The starting design was a helical minibinder of 68 residues that could not be placed reliably on its target, proteasome assembly chaperone 3 from a Candidatus Bathyarchaeota archaeon. All structures and changes in binding described here were computed from modelled interfaces, and none was measured.

Target sequence, possibly a single domain: MPFGMEPKIRCETLSKQGRTFTVYLLELENAVVSFFFEEGGPKLGTLALALPKASLQPPGLGGSSILLGYKNVNITRILAEYLSSRYGKLSLTSVFLQKEADFEAERSLLELAKTLK

Starting binder sequence: MKTSREEFFEFFRYMSEFLETFSAEELRNAIEILESIKEAVPDEDDKEMIELFIEFLEELLEEEEENA

Predicted complex (target, then binder):
Amino acid sequence: MPFGMEPKIRCETLSKQGRTFTVYLLELENAVVSFFFEEGGPKLGTLALALPKASLQPPGLGGSSILLGYKNVNITRILAEYLSSRYGKLSLTSVFLQKEADFEAERSLLELAKTLK
Amino acid sequence: MKTSREEFFEFFRYMSEFLETFSAEELRNAIEILESIKEAVPDEDDKEMIELFIEFLEELLEEEEENA
Repeated sequence: MPFGMEPKIRCETLSKQGRTFTVYLLELENAVVSFFFEEGGPKLGTLALALPKASLQPPGLGGSSILLGYKNVNITRILAEYLSSRYGKLSLTSVFLQKEADFEAERSLLELAKTLK
Repeated sequence: MKTSREEFFEFFRYMSEFLETFSAEELRNAIEILESIKEAVPDEDDKEMIELFIEFLEELLEEEEENA
């Protein structure tokens, strides 16, 4: 854990099949901000925005929007939507991986997200 | 005690410090997307958070332009 981190910042790590994934999550009053990354420390990758109660959004946009990036967009949307639903708040979710996620990597990232409370 | 704005900026800046993975044009495009989303959402708390992120991206954009 980084020295001096406050309790509202969560950090979890999951290793599977030679890949290690980490998430840092900051919970704010009106939002959650999370960075999912593979090795080498936290970095900004593909970034998605998801809003709670997707039924309140105009049709056609779904539950999330990609703001930056083009890699791993499917899992990034899924994680953003999951965290928005889980916390009932706007979610800003970043995913930075060393290489494109395969099925097992996507499953591992979801498992990792579920370890957050 | 830090405010939600200060906590957001510190956290996001720490996480974003390592790489200029995105160009100024990409940052401008993200801001345009956020402006559109902000106009469409009805919840004022959601608008406020979207605006906060726009402010952060504008600071990154200014830093990118100063270093160019």

Each variant was made from the running best, initially the starting design, and compared with it. All mutations were in the binder.

## Variant 1: position 53

Phe53→His underperformed in silico and was dropped. It put a smaller, more polar ring in helix 3, but neither design had a reliable pose from which to trace the loss.

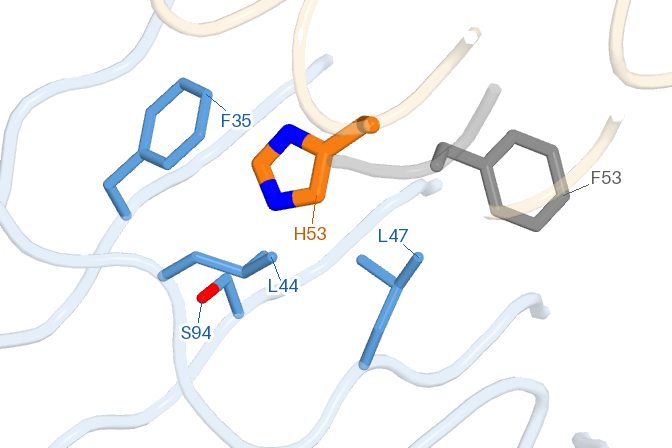
Phe53→His near target Phe35, Leu44 and Leu47, with the old binder laid onto the new pose (old side chain gray, new side chain orange, target residues blue). Throughout, dashed lines are the polar contacts of just the one model drawn; the description keeps to bonds found in a majority of the models.

## Variant 2: position 15

Met15→Asn ranked worse than the starting design. A flexible hydrophobic side chain in helix 1 became a short amide, and the binder's placement remained too uncertain for contacts to explain the result.

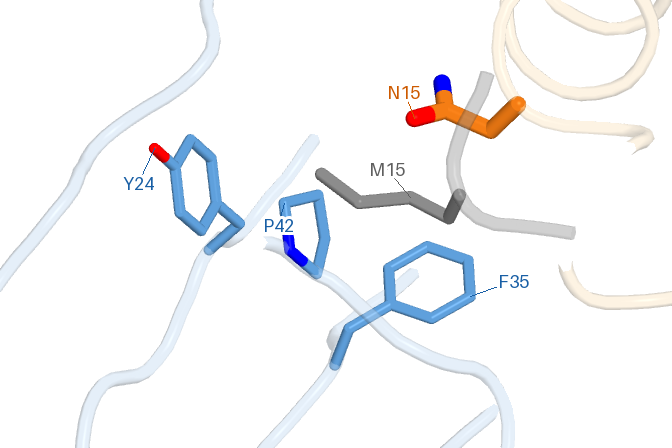
Met15→Asn with target Tyr24, Phe35 and Pro42.

## Variant 3: position 34

Leu34→Trp was predicted to be harmful, so the starting design stood. The bulky indole in helix 2 did not settle the binder on the target, and the cause of the loss was unclear.

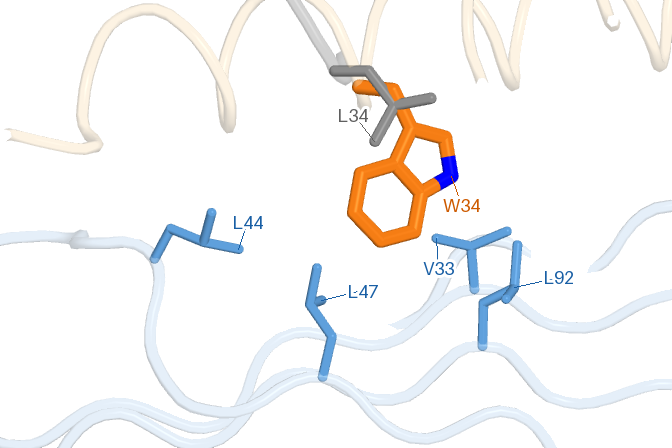
Leu34→Trp near target Val33, Leu44, Leu47 and Leu92, with the old binder laid onto the new pose.

## Variant 4: position 42

Pro42→Glu ranked far better and became the running best. The binder now adopted a well-defined pose, although its Glu42, in the loop between helices 2 and 3, made no consistent contact with the target. The benefit was therefore probably indirect. Proline restricts the backbone, and removing it may have let the helices arrange their hydrophobic faces against the target.

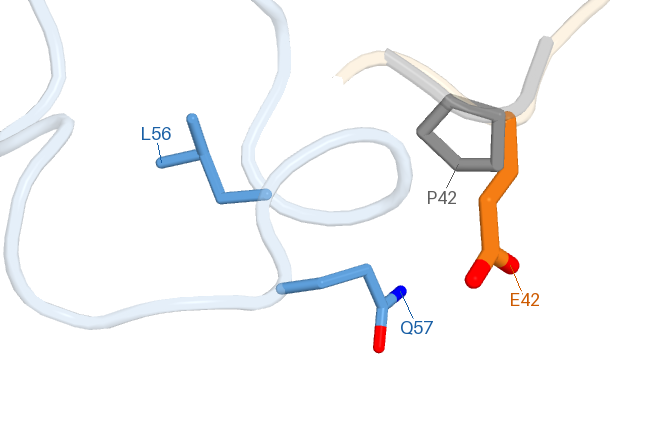
Pro42→Glu with target Leu56 and Gln57.

## Variant 5: positions 11, 18, 21 and 53

Phe11→Tyr/Phe18→Trp/Thr21→Glu/Phe53→Gly greatly underperformed in silico and was discarded. Binder Phe11 in helix 1 had been nestled among target Ile9, Tyr24, Leu25, Leu26, Val33 and Phe35. In the following loop, binder Phe18 had met target Leu44 and Leu68, and binder Thr21 had met target Leu44. Binder Phe53 had rested on target Leu47, Leu67 and Leu92.

The variant had no reliable pose. Added polarity, extra bulk and a deleted ring could each have disturbed this largely hydrophobic packing, but their effects could not be separated.

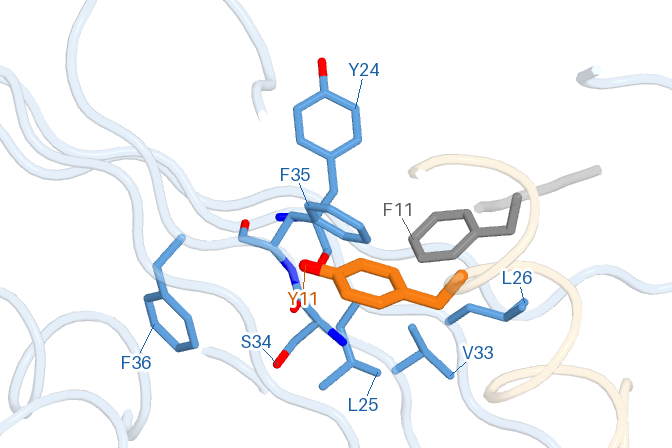
Phe11→Tyr near target Tyr24, Leu26, Val33 and Phe35, with the variant laid onto the earlier pose.

## Variant 6: position 12

Phe12→Met outperformed the running best in silico by a wide margin and was carried forward with Pro42→Glu. The phenylalanine in helix 1 had touched target Val33, Phe35 and Leu92, whereas methionine kept only the contact with target Phe35.

Contacts also shifted in helix 3. Binder Asp46 exchanged target Leu51 for Leu90, binder Met49 gained target Leu90, and binder Phe53 exchanged target Leu47 for Leu49. The slimmer, flexible side chain may have allowed the whole binder to seat better, even while making fewer contacts itself.

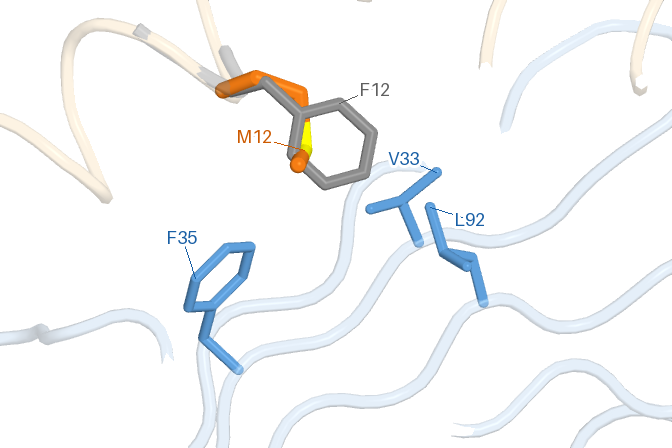
Phe12→Met with target Val33, Phe35 and Leu92.

## Variant 7: position 46

Asp46→His ranked far worse and was not kept. In helix 3, histidine retained the aspartate's contact with target Leu90 and added target Pro52. Binder Ile50 gained target Leu90, binder Phe53 moved from target Leu49 to Leu47 and Leu67, and binder Phe22 lost target Gly45. The larger side chain may have unsettled this particular arrangement, although the contacts gave no clear cause.

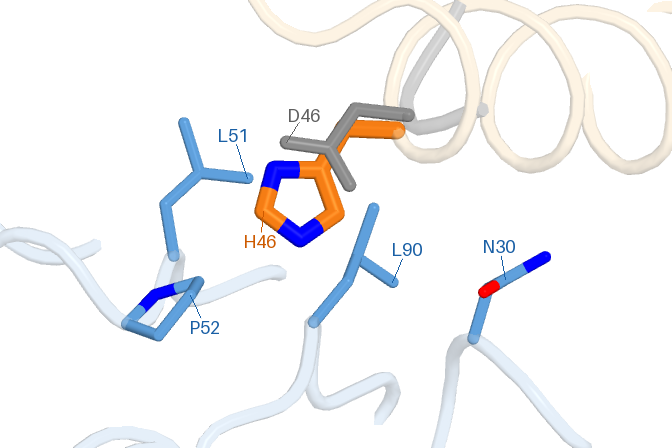
Asp46→His with target Asn30, Leu51, Pro52 and Leu90.

## Variant 8: position 15

Met15→Asn, now made alongside binder Met12 and Glu42, was predicted to be very harmful and was dropped. Methionine had lain against target Tyr24, Phe35 and Pro42, and with asparagine the pose became uncertain. In this background, a short polar amide was probably a poor substitute against those rings.

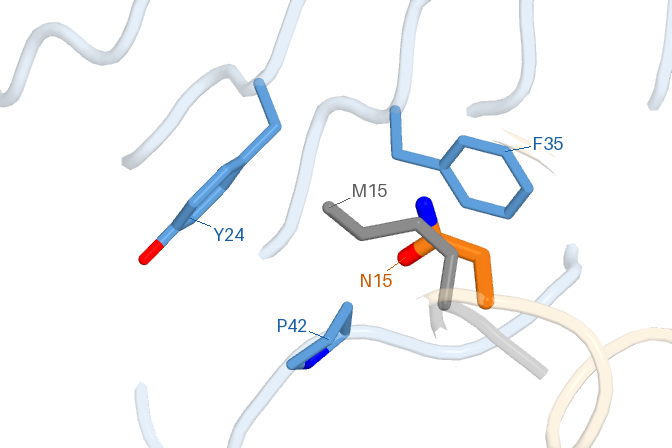
Met15→Asn near target Tyr24, Phe35 and Pro42, with the variant laid onto the earlier pose.

## Variant 9: position 10

Glu10→Asp ranked about the same, leaving the running best in place. The glutamate in helix 1 had only grazed target Met1, and the shorter aspartate had no regular partner. The charge was preserved, and the lost contact apparently mattered little.

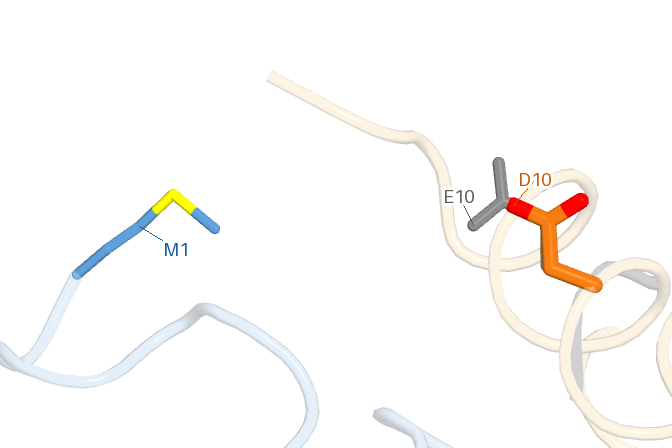
Glu10→Asp with target Met1.

## Variant 10: position 42

Glu42→His was predicted to be harmless but brought no gain, so glutamate stayed. Neither loop residue engaged the target consistently. This suggested that variant 4 had benefited from losing proline more than from acquiring a negative charge.

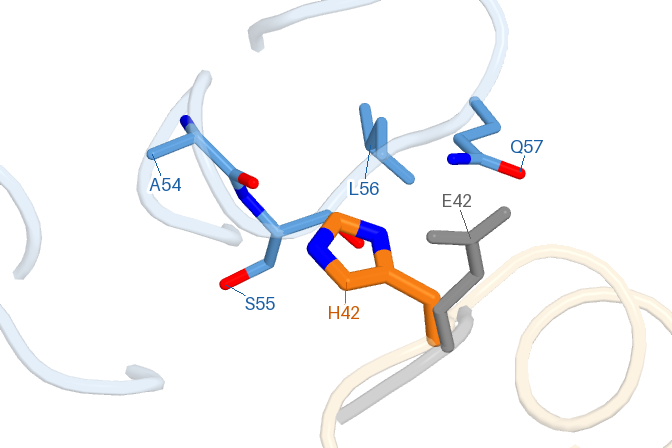
Glu42→His with target Ala54, Ser55, Leu56 and Gln57.

## Variant 11: position 46

Asp46→Ile underperformed severely in silico, and aspartate was retained. The contact at this position moved from target Leu90 to target Pro52. A branched side chain may have fitted poorly near the start of helix 3, despite offering a hydrophobic surface to nonpolar neighbours.

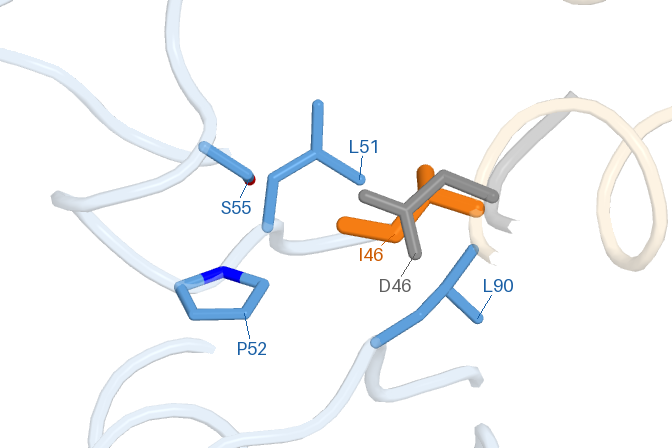
Asp46→Ile with target Leu51, Pro52, Ser55 and Leu90.

## Variant 12: position 11

Phe11→Leu ranked far worse and was discarded. The ring had packed against target Ile9, Tyr24, Leu25, Leu26, Val33 and Phe35, whereas the leucine variant could not be placed with confidence. Hydrophobicity alone thus seemed insufficient, and this patch of strands probably favored the size and flat shape of phenylalanine.

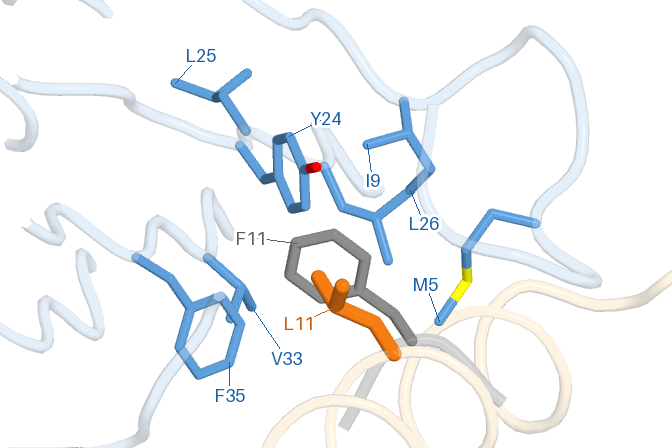
Phe11→Leu with target Ile9, Tyr24, Leu25, Leu26, Val33 and Phe35.

## Variant 13: positions 8, 16, 37 and 53

Phe8→Met/Ser16→Ala/Ile37→Leu/Phe53→Asn was predicted to be strongly harmful and was not adopted. In helix 1, binder Phe8 had covered target Leu28, Val33 and Leu92, while binder Ser16 had brushed target Phe35 and Leu44. Binder Ile37 in helix 2 had touched target Leu49, and binder Phe53 had bridged target Leu49 and Leu92.

The defined pose was lost. Replacing a ring with an amide between leucines was a plausible cause, but the other mutations could also have contributed.

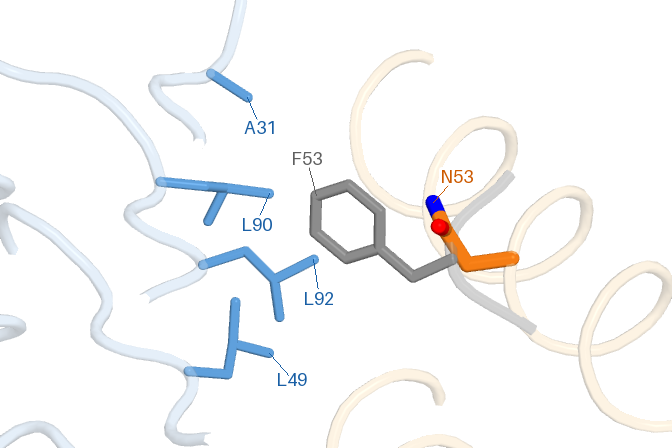
Phe53→Asn near target Ala31, Leu49, Leu90 and Leu92, with the variant laid onto the earlier pose.

## Variant 14: positions 7, 15, 19 and 40

Glu7→Gln/Met15→Asn/Leu19→Gly/Ala40→Lys ranked better, and all four mutations entered the running best. In helix 1, binder Gln7 packed against target Leu28, where glutamate had only skimmed target Leu26 and Leu28. Binder Asn15 kept target Phe35 and Pro42 but lost target Tyr24.

Binder Leu19 and Ala40 had lacked regular partners. The new loop glycine lightly touched target Lys43, Leu44 and Phe96, and the lysine in helix 2 reached target Pro58. Binder Glu20 also gained target Phe96, and binder Met49 gained target Leu28.

Glycine may have let the loop approach more closely, but no single mutation could be credited. Because Met15→Asn had twice ranked worse alone, its companions presumably offset or removed its cost.

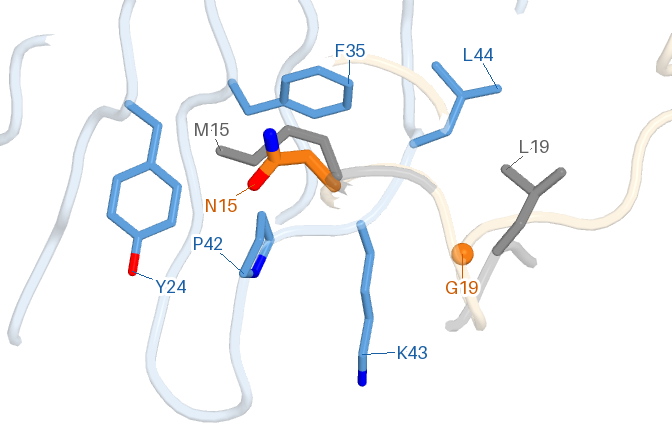
Met15→Asn/Leu19→Gly with target Tyr24, Phe35, Pro42, Lys43 and Leu44.

## Variant 15: position 46

Asp46→His, repeated on the new running best, ranked about level with it and was not kept. Histidine again added target Pro52 to the existing contact with target Leu90, while binder Met49 lost target Leu28. The same histidine contacts had accompanied a large loss in variant 7, so tolerance here appeared to depend on the rest of the binder.

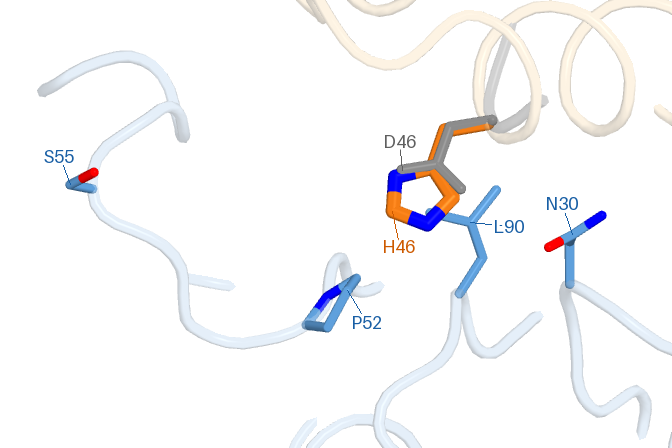
Asp46→His with target Asn30, Pro52, Ser55 and Leu90.

## Variant 16: position 52

Leu52→Tyr was neutral in silico, and leucine stayed. Neither side chain in helix 3 made a persistent target contact, which probably left room for the larger ring. Binder Lys40 lost target Pro58 without evident cost, suggesting that this contact was dispensable.

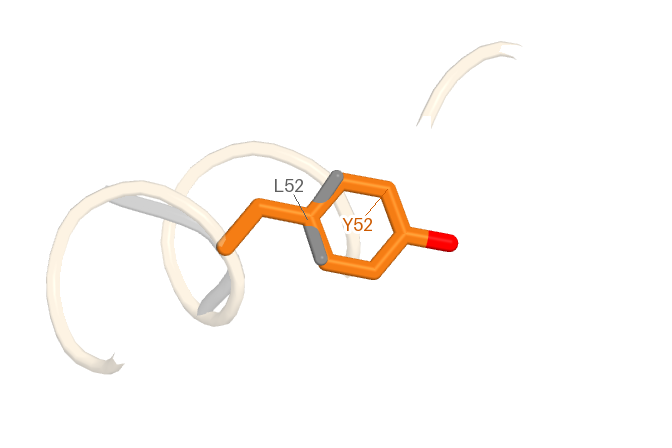
Leu52→Tyr, with no target residue near enough to be drawn.

## Variant 17: position 19

Gly19→Pro left the ranking essentially unchanged and was not carried forward. The loop's glancing contacts with target Lys43, Leu44 and Phe96 disappeared at this position. Binder Ile37 gained target Leu61, and binder Met49 lost target Leu28. Since rigid proline served about as well, neither glycine's flexibility nor its light contacts seemed essential.

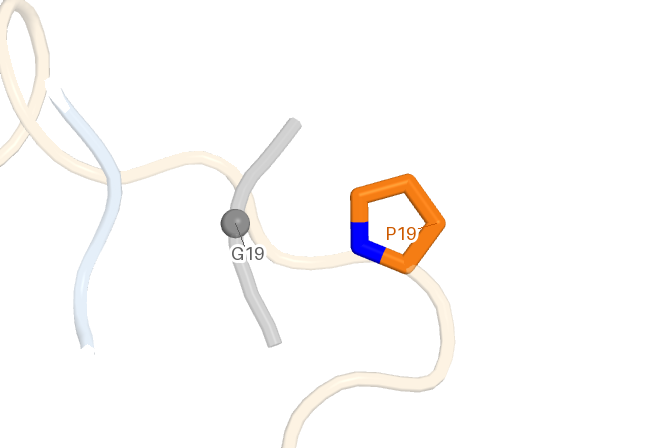
Gly19→Pro, with the old binder laid onto the new pose and no target residue near enough to be drawn.

## Variant 18: position 20

Glu20→Met was predicted to be neither helpful nor harmful, and the running best stood. Both loop residues formed a backbone-to-backbone hydrogen bond with target Leu44 and touched target Phe96. Methionine gave up a salt bridge to target Lys71 for packing against target Gly45 and Tyr70, and binder Met49 lost target Leu28. The new packing may have balanced the lost charge pair, or the backbone bond may have mattered more than either.

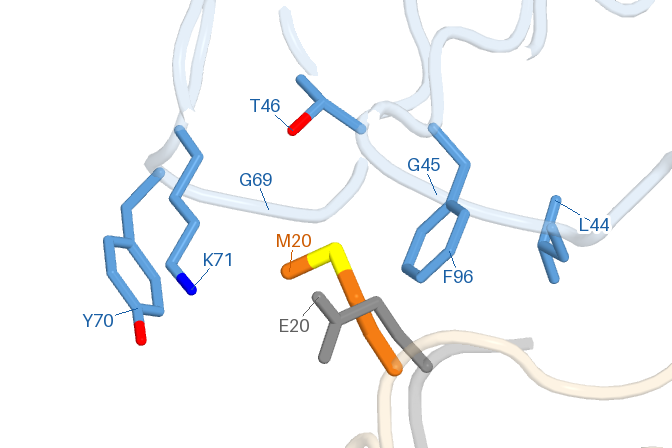
Glu20→Met with target Leu44, Gly45, Tyr70, Lys71 and Phe96.

## Final design

The overall best was variant 14, which carried Glu7→Gln/Phe12→Met/Met15→Asn/Leu19→Gly/Ala40→Lys/Pro42→Glu. It ranked far better than the starting design and had a confidently predicted interface.

Final binder sequence: MKTSREQFFEFMRYNSEFGETFSAEELRNAIEILESIKEKVEDEDDKEMIELFIEFLEELLEEEEENA

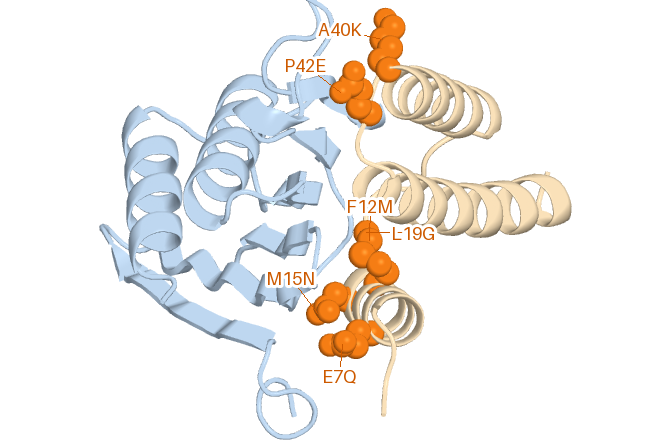
The final complex, with the target pale blue, the binder pale orange and side chains that differ from the start as orange spheres.

## What the predictions favored

The predictions favored broad hydrophobic coverage of the target's strands. Binder Phe11 was the clearest anchor, set against the patch around target Tyr24, Leu26, Val33 and Phe35. Binder Phe8 covered target Leu28, Val33 and Leu92, and binder Phe53 covered target Leu49 and Leu92, although the need for these rings was less cleanly tested. At binder position 12, flexible methionine was much preferred to phenylalanine.

Other nonpolar residues extended the modelled interface, with binder Phe22, Leu27, Ala30, Ile33 and Leu34 gathered around target Leu67 and Leu68. Binder Ile37 met target Leu49 and Leu51, and binder Met49 met target Leu28, Asn30 and Ala31. Binder position 20 supplied a backbone hydrogen bond to target Leu44 with either glutamate or methionine.

Aspartate was the safest choice tried at binder position 46, and asparagine at position 15 was accepted only with accompanying mutations. Binder positions 10, 19 and 52 tolerated the single substitutions tried. The predictions argued against proline at binder position 42, against trading the ring at position 11 for leucine and, less firmly, against small or polar residues at position 53.